An aspartate on a loop, set between a proline and a glutamate, is the signature residue of this site on a DUF4873 domain-containing protein from Mycobacteriaceae. The binder is a nanobody, numbered sequentially along its chain. All structures and outcomes here are computed predictions, and none comes from an experiment.

Target: MTVDETGVFDGAAELDVAGVRCPVRVRLAGHLNPIDGRYHWQGLAYGTPDELQVGKTAQLWIGNRSAAVRLVEMIPSGQLMLSGVGTPPYDLSYGEASSTEPRDPGHGQR

Starting nanobody: QVQLVESGGGLVQAEGSLRLSCLVSGDTIEDGIMGWYRQAPGKQREFVARIAFNGTTNYADSVRGRFTISKDNSKKTLYLQMGSLQPEDTAVYYCRLNSYGRYWGQGTQVTVSS

Predicted complex (target, then binder):
């Protein structure tokens, strides 16, 4: 539920669209926007059902945390662009001792 | 480079059963949602069933209770067990993979005779 050392969260999530929770994978990052003073976060979801409509708002769940997210656009390569403002549903702190574990669980990582 | 190849279609009598398979190559099937769609002549392609990477399934109302979707990640294969088949189930059935990208199979014909 935490970001890696570059501030990117990459992991399992659920999109809740009109009360239907869909398991997905997400890669998310964000920044504090100096214009409005709020944290802005965005990224990609993949493994999404075909019925999701862009332009809608959904609730993104990561573990027991959730936040509102906008379904911005379907990228031509097949991923869904997400955008949120405010506290994201993932922990912004760098994971403890994560540099000691050899791992690469996600296929969608660069 | 990702390919989906359906098999198991054919001609079957009403009330019969059929099992479709979809073999995926070049895949990331562990992280993807997979499903079956079908298209009858002159109609739009419609959703039949899907299975998420965590095993959660969903079915169209028209097939719930008669069809069962499943997968085998080690064999990179998606299945559709179709029971109590009716003439209105006649269609080309397509395998669908939504992983990092989105992919379709070429389809397999299912024909249910009365």
């Amino acid at each position: 539920m935490t970001v890696d050392e570059t501030g990117v969260f990459d992991g399992a999530a659920e999109l809740d669209v009109a009360g239907v929770r869909c398991p997905v994978r997400v890669r998310l990052a964000g920044h504090l926007n100096p214009i409005d003073g709020r944290y802005h976060w965005q990224g990609l979801a993949y493994g999404t059902p075909d019925e999701l409509q862009v332009g809608k708002t959904a609730q993104l769940w990561i573990g027991n945390r959730s936040a509102a997210v906008r379904l911005v656009e379907m990228i031509p390569s097949g991923q869904l662009m997400l955008s949120g403002v405010g506290t994201p549903p993932y922990d912004l702190s760098y994971g403890e001792a994560s540099s000691t574990e050899p791992r690469d669980p996600g296929h969608g990582q660069r | 480079q990702v390919q989906l190849v359906e098999s198991g279609g054919g001609l079957v009598q009403a009330e019969g059963s059929l099992r479709l398979s979809c073999l995926v190559s070049g895949d990331t099937i562990e992280d993807g949602i997979m499903g079956w769609y079908r298209q009858a002549p002159g109609k739009q392609r419609e959703f039949v069933a899907r299975i998420a990477f965590n095993g959660t399934t969903n079915y169209a109302d028209s097939v719930r209770g008669r069809f069962t979707i499943s997968k085998d990640n080690s064999k990179k294969t998606l299945y559709l067990q179709m029971g109590s088949l009716q003439p209105e189930d006649t269609a080309v059935y397509y395998c669908r993979l939504n992983s990092y990208g989105r992919y379709w199979g070429q389809g397999t014909q299912v024909t249910v005779s009365s």

That aspartate is the target's Asp50, in the loop from Gly47 to Glu51. The nanobody meets it with Tyr37, Arg96, Asn98 and Arg102, while CDR2 lies against the target strand from Pro23 to Arg25. Each candidate carries substitutions in the nanobody and is compared with the incumbent, the best design so far.

The first candidate changes Thr28 to Asp in CDR1 and is predicted to bind more tightly. Neither side chain holds a steady contact with the target, so the contacts here do not explain the gain. This candidate becomes the incumbent.

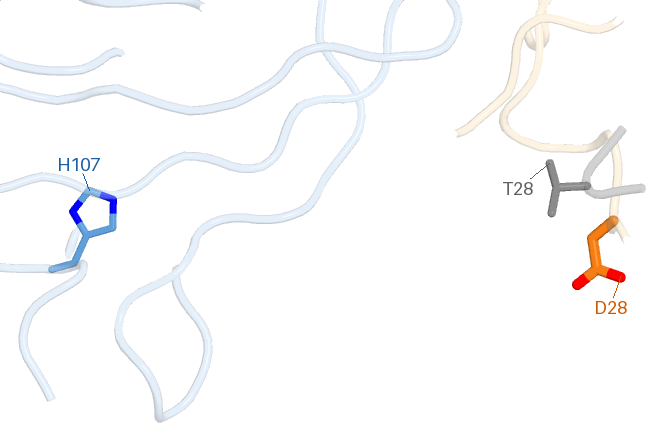
Thr28 to Asp near target His107, with the old side chain gray, the new one orange and target residues blue. Only one of the repeated predictions is pictured each time, with dashes for its possible hydrogen bonds; the text follows the consensus of the predictions, so the two can differ.

With Ile33 to His in CDR1 and Phe53 to Leu in CDR2, predicted binding is reduced. His33 adds hydrogen bonds to the backbone of target Pro23 and Gly47. The smaller Leu53, however, no longer reaches target Ala12, and the binder's Asp31 leaves target Arg25. The lost packing may outweigh the new bonds, and the pair is dropped.

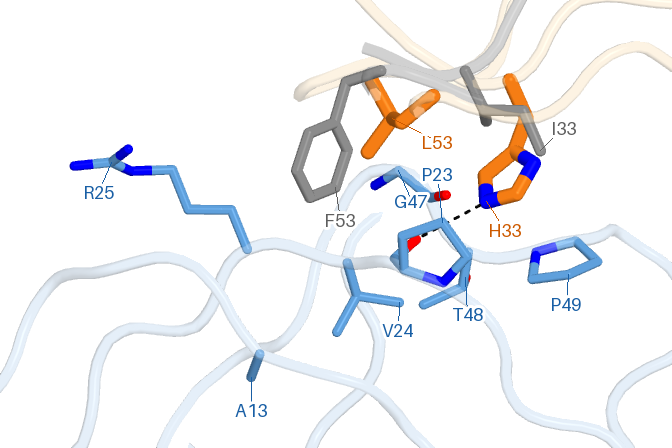
Ile33 to His and Phe53 to Leu, with target Pro23 to Arg25 and Gly47 to Pro49.

Changing Asp31 to Ile gives a candidate predicted to bind much more weakly. In the incumbent, this CDR1 aspartate forms a salt bridge with target Arg25. Isoleucine still touches the arginine but cannot pair with its charge, a likely cost. The binder's Tyr100 also loses its packing against target Gln79.

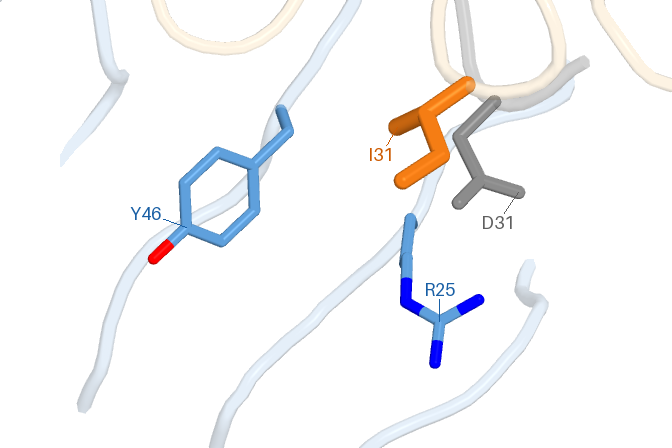
Asp31 to Ile, with target Arg25 and Tyr46.

Tyr100 to Gly, in CDR3, greatly reduces predicted binding, and no reliable complex emerges. Tyrosine rests against target Tyr46 and Gln79 and hydrogen-bonds to Gln79 through its backbone. Glycine offers no side chain for packing and may also loosen the loop.

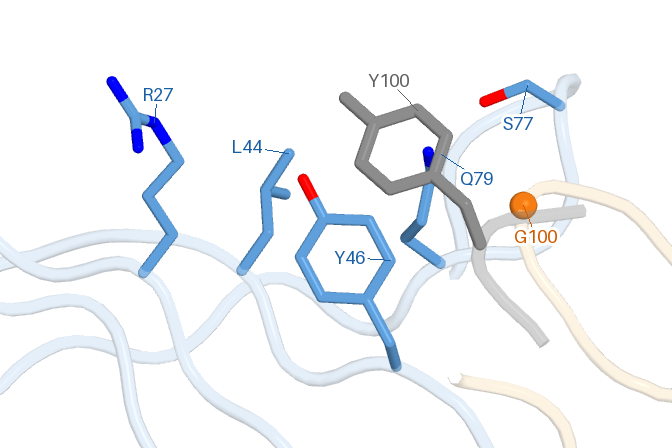
Tyr100 to Gly, with target Tyr46, Ser77 and Gln79.

When Ile33 to Leu accompanies Tyr100 to Ile, predicted binding is essentially unchanged. Leu33 covers target Gly47 and Pro49 as isoleucine does. Ile100 keeps target Tyr46 but gives up Gln79, and the backbone hydrogen bond from binder Ser99 to Gly47 disappears. Position 100 apparently can manage without a ring. The incumbent stays.

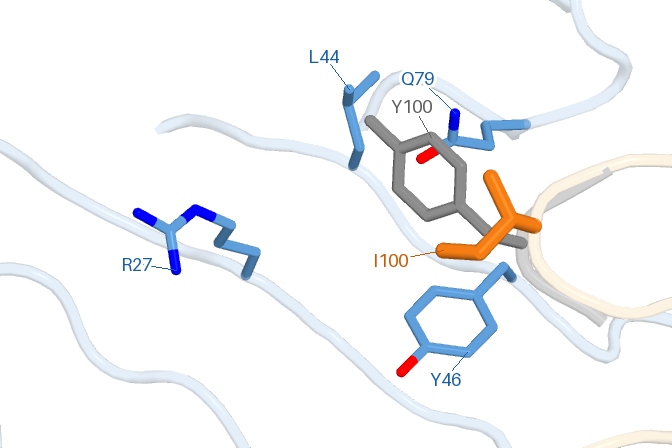
Tyr100 to Ile, with target Leu44, Tyr46 and Gln79.

The candidate with Arg50 to Asn and Asn54 to Tyr, both in CDR2, is predicted to bind far more weakly, and its position on the target is uncertain. The binder's Arg50 normally lies against target Pro49 and forms a salt bridge with Glu51, while Asn54 touches Pro23. Lost charge, added bulk or both could be responsible.

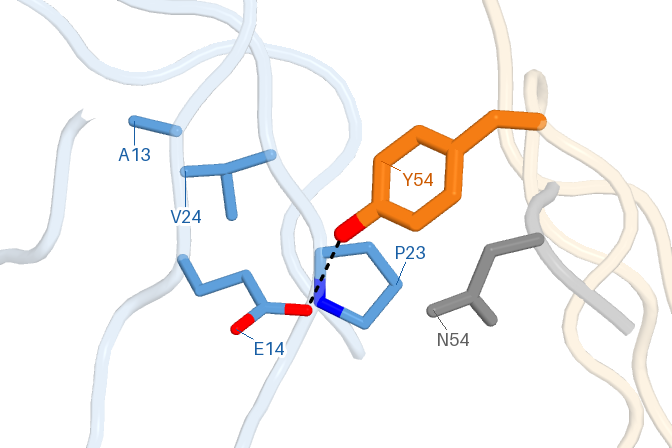
Asn54 to Tyr, with target Ala13, Glu14, Pro23 and Val24.

For Arg102 to His in CDR3, predicted binding drops sharply, with no dependable placement of the binder. Arginine makes a salt bridge with target Asp50 and packs against Gly78. Histidine is shorter and mostly neutral, so it probably cannot do either job as well.

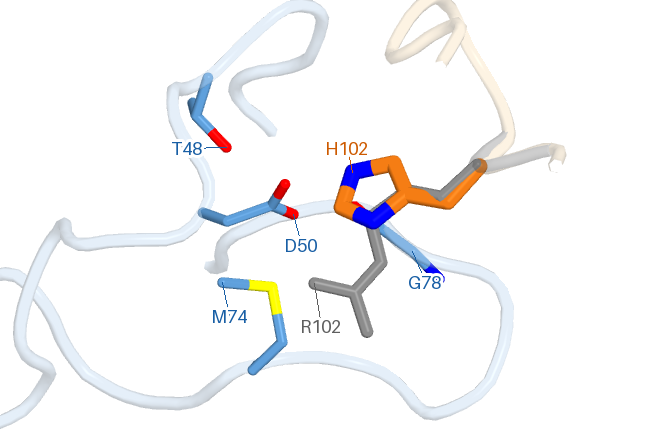
Arg102 to His, laid onto the earlier design's pose, with target Thr48, Asp50, Met74 and Gly78.

Pairing Ile33 to Leu with Tyr100 to Arg improves predicted binding. Leu33 again covers target Gly47 and Pro49. Arg100 preserves the packing on target Tyr46 and Gln79 and the backbone bond to Gln79, and adds a hydrogen bond to Tyr46. Since the Ile100 candidate also carries Leu33, the advantage over it belongs to arginine, plausibly for combining a long chain with a polar tip. Both substitutions enter the incumbent.

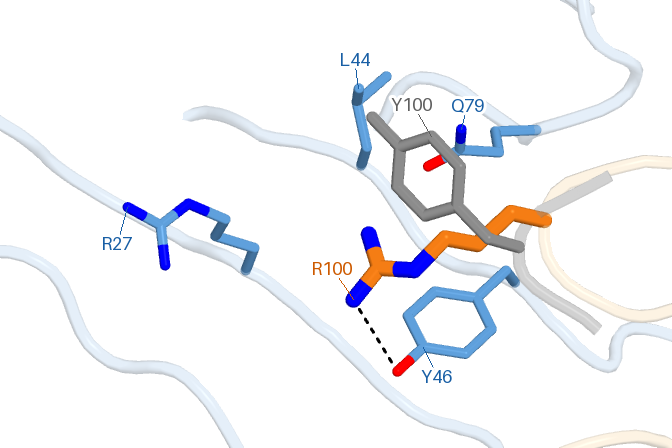
Tyr100 to Arg, with target Arg27, Leu44, Tyr46 and Gln79.

Phe53 to Tyr with Asn98 to Lys yields much weaker predicted binding. Tyr53 keeps all of phenylalanine's partners. In CDR3, Lys98 trades asparagine's hydrogen bond to target Asp50 for a salt bridge, but binder Arg102 loses its hydrogen bonds to target Thr48, and Arg100 slips off Gln79. Another long cation may crowd an aspartate already served by two arginines.

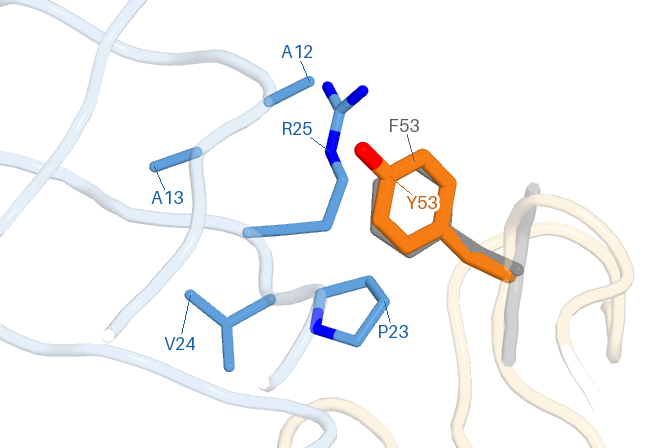
Phe53 to Tyr, with target Ala12, Ala13 and Pro23 to Arg25.

Next come Leu33 to Gln and Asn98 to Met, and predicted binding is greatly reduced. Gln33 retains leucine's contacts. Met98 merely leans on target Gly47, giving up the hydrogen bonds to Asp50 and the Thr48 backbone, and binder Arg100 again loses Gln79. Those missing bonds are a reasonable suspect, though glutamine may contribute.

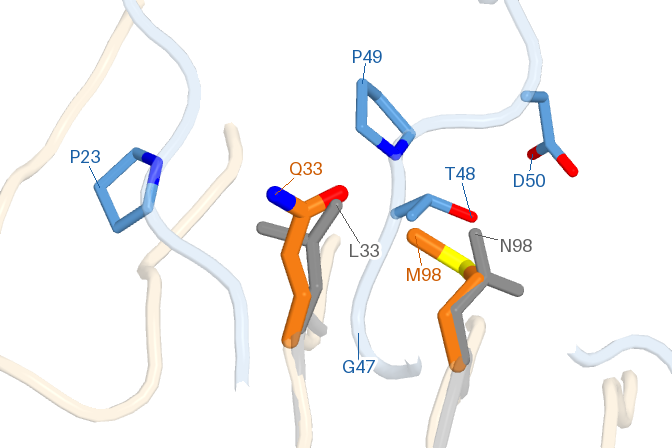
Leu33 to Gln and Asn98 to Met, with target Pro23 and Gly47 to Asp50.

A candidate carrying Asp31 to Ser and Arg102 to Asn is predicted to bind far more weakly and finds no convincing pose. It removes the acid beside target Arg25, along with an arginine that here engages target Thr48, Asp50, Met74 and Gly78. Short, neutral side chains seem poor replacements, consistent with the single substitutions at these positions.

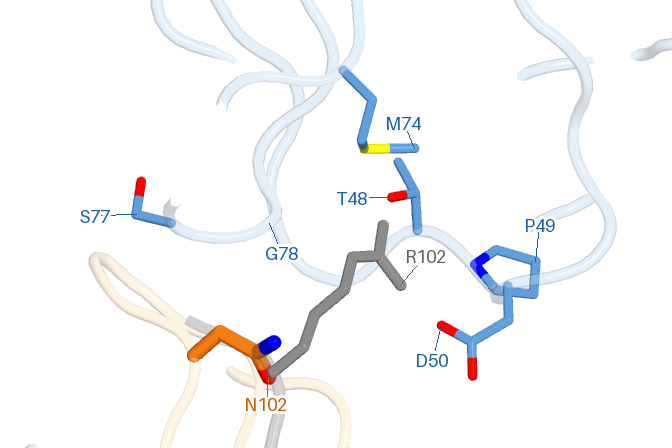
Arg102 to Asn, with target Thr48, Asp50, Met74 and Gly78.

Gly32 to Ala and Met34 to Val, both in CDR1, together improve predicted binding. Neither position touches the target steadily before or after, and binder Arg100 even loses its backbone bond to Gln79. A better-supported CDR1 is conceivable, but the contacts offer no explanation. Both are carried forward in the new incumbent.

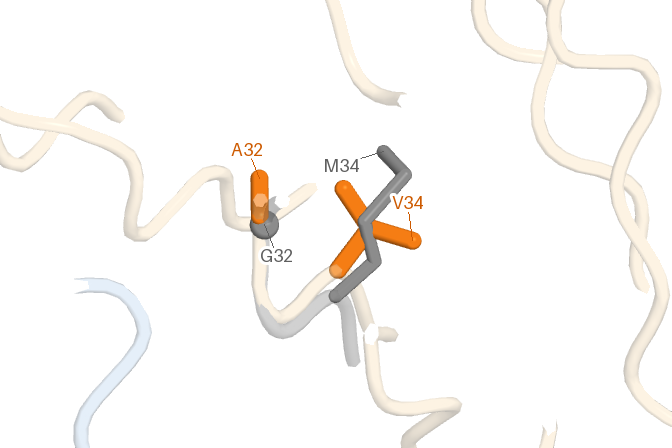
Gly32 to Ala and Met34 to Val, with no target residue close enough to be drawn.

Combining Asn54 to Asp with Arg100 to Tyr makes predicted binding much weaker. Asp54 still touches target Pro23 but brings a negative charge close to target Glu14, and binder Thr56 loses its own contact with Pro23. Tyr100 restores the backbone bond to Gln79 while forfeiting the hydrogen bond to Tyr46. Repulsion and that lost bond may both matter.

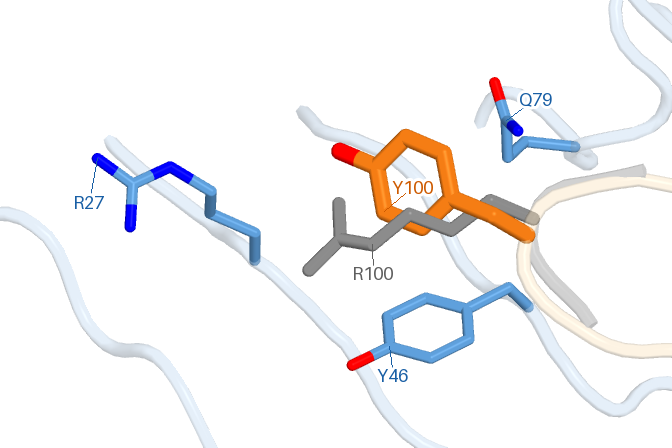
Arg100 to Tyr, with target Arg27, Tyr46 and Gln79.

With Phe53 to Trp and Ser99 to Thr, the nanobody is predicted to bind more weakly. Trp53 gains a hydrogen bond to the backbone of target Val24 but no longer packs against Arg25. Thr99 keeps serine's backbone bond to target Gly47. The visible change is at the larger ring, although threonine cannot be cleared.

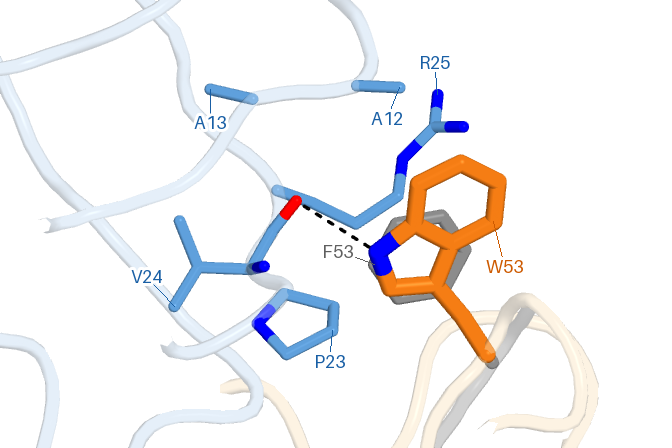
Phe53 to Trp, with target Ala12, Ala13 and Pro23 to Arg25.

Predicted binding falls steeply for Phe53 to Tyr plus Asn54 to Gly. Tyr53 hydrogen-bonds to target Arg25 but leaves Pro23 and Val24. Gly54 has no steady partner, binder Thr56 also lets go of Pro23, and Ser99 loses its bond to Gly47. CDR2 appears to have lost much of its hold on the proline.

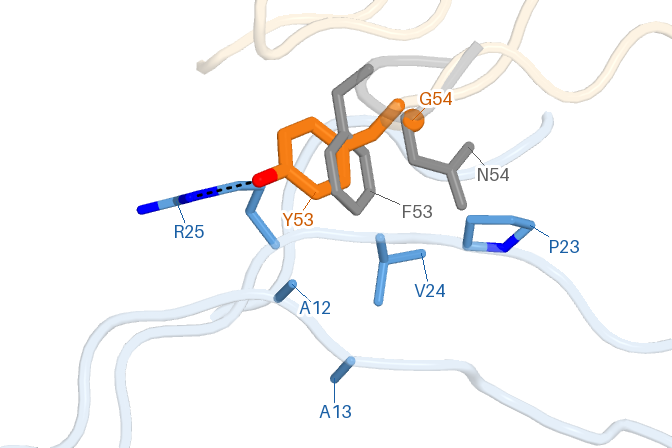
Phe53 to Tyr and Asn54 to Gly, with target Ala12 and Pro23 to Arg25.

Leu33 to Phe is predicted to bind much more weakly. The ring adds target Thr48 to leucine's partners, Gly47 and Pro49, yet binder Thr56 loses Pro23, and Arg100 exchanges its packing on Gln79 for a backbone bond. Bulk at this central position may shift the contacts on either side.

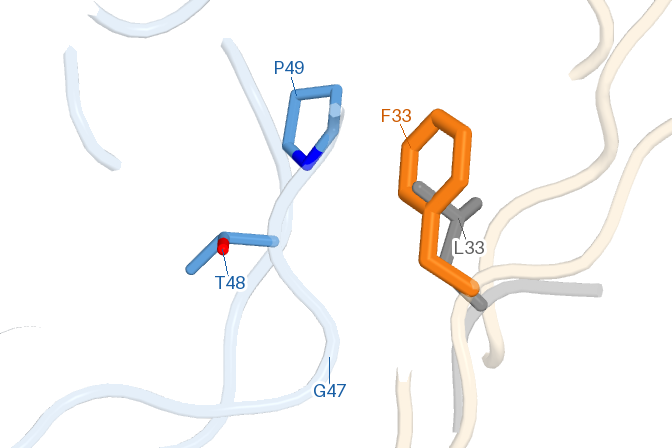
Leu33 to Phe, with target Gly47, Thr48 and Pro49.

Phe53 to Tyr alone leaves predicted binding about the same, so the incumbent stands. Either ring covers target Ala12, Pro23, Val24 and Arg25, and binder Asp31 now regains its salt bridge with Arg25. This tolerance suggests that Lys98 and Gly54 account for the losses in the earlier Tyr53 pairs, although the Lys98 pair has a slightly different background.

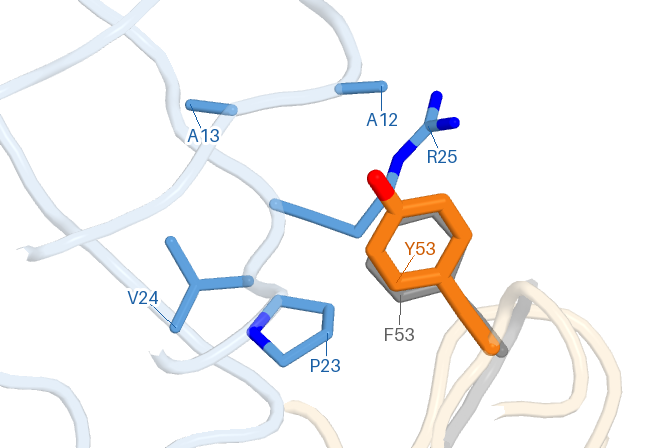
Phe53 to Tyr alone, with target Ala12, Ala13 and Pro23 to Arg25.

The best design overall carries Thr28 to Asp, Gly32 to Ala, Ile33 to Leu, Met34 to Val and Tyr100 to Arg. It is predicted to bind far more tightly than the starting nanobody, with a confidently modelled interface.

Final nanobody: QVQLVESGGGLVQAEGSLRLSCLVSGDDIEDALVGWYRQAPGKQREFVARIAFNGTTNYADSVRGRFTISKDNSKKTLYLQMGSLQPEDTAVYYCRLNSRGRYWGQGTQVTVSS

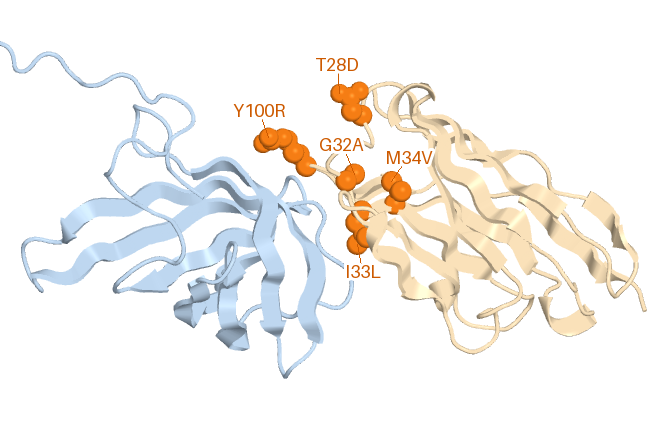
The final complex, with the target pale blue, the binder pale orange and side chains that differ from the start as orange spheres.

The predictions favor a binder that answers the target's acidic loop with arginines: Arg96 and Arg102 at Asp50, and Arg50 at Glu51, supported by hydrogen bonds from Tyr37 and a compact Asn98. Of these, only Arg102 is tested alone. Target Gly47 and Pro49 suit leucine or isoleucine at binder position 33, and target Tyr46 and Gln79 call for a substantial side chain at 100, preferably arginine. Along the target strand, the predictions favor Asp31 beside Arg25, phenylalanine or tyrosine at 53, and Asn54 against Pro23. Asp28 and the Ala32 and Val34 pair help without steady target contact.

The predictions argue against removing the charge at binder position 31 or 102, placing glycine at 100 or putting a ring at 33. Less certainly, they disfavor long side chains at 98, leucine or tryptophan at 53, and glycine, tyrosine or an acid at 54.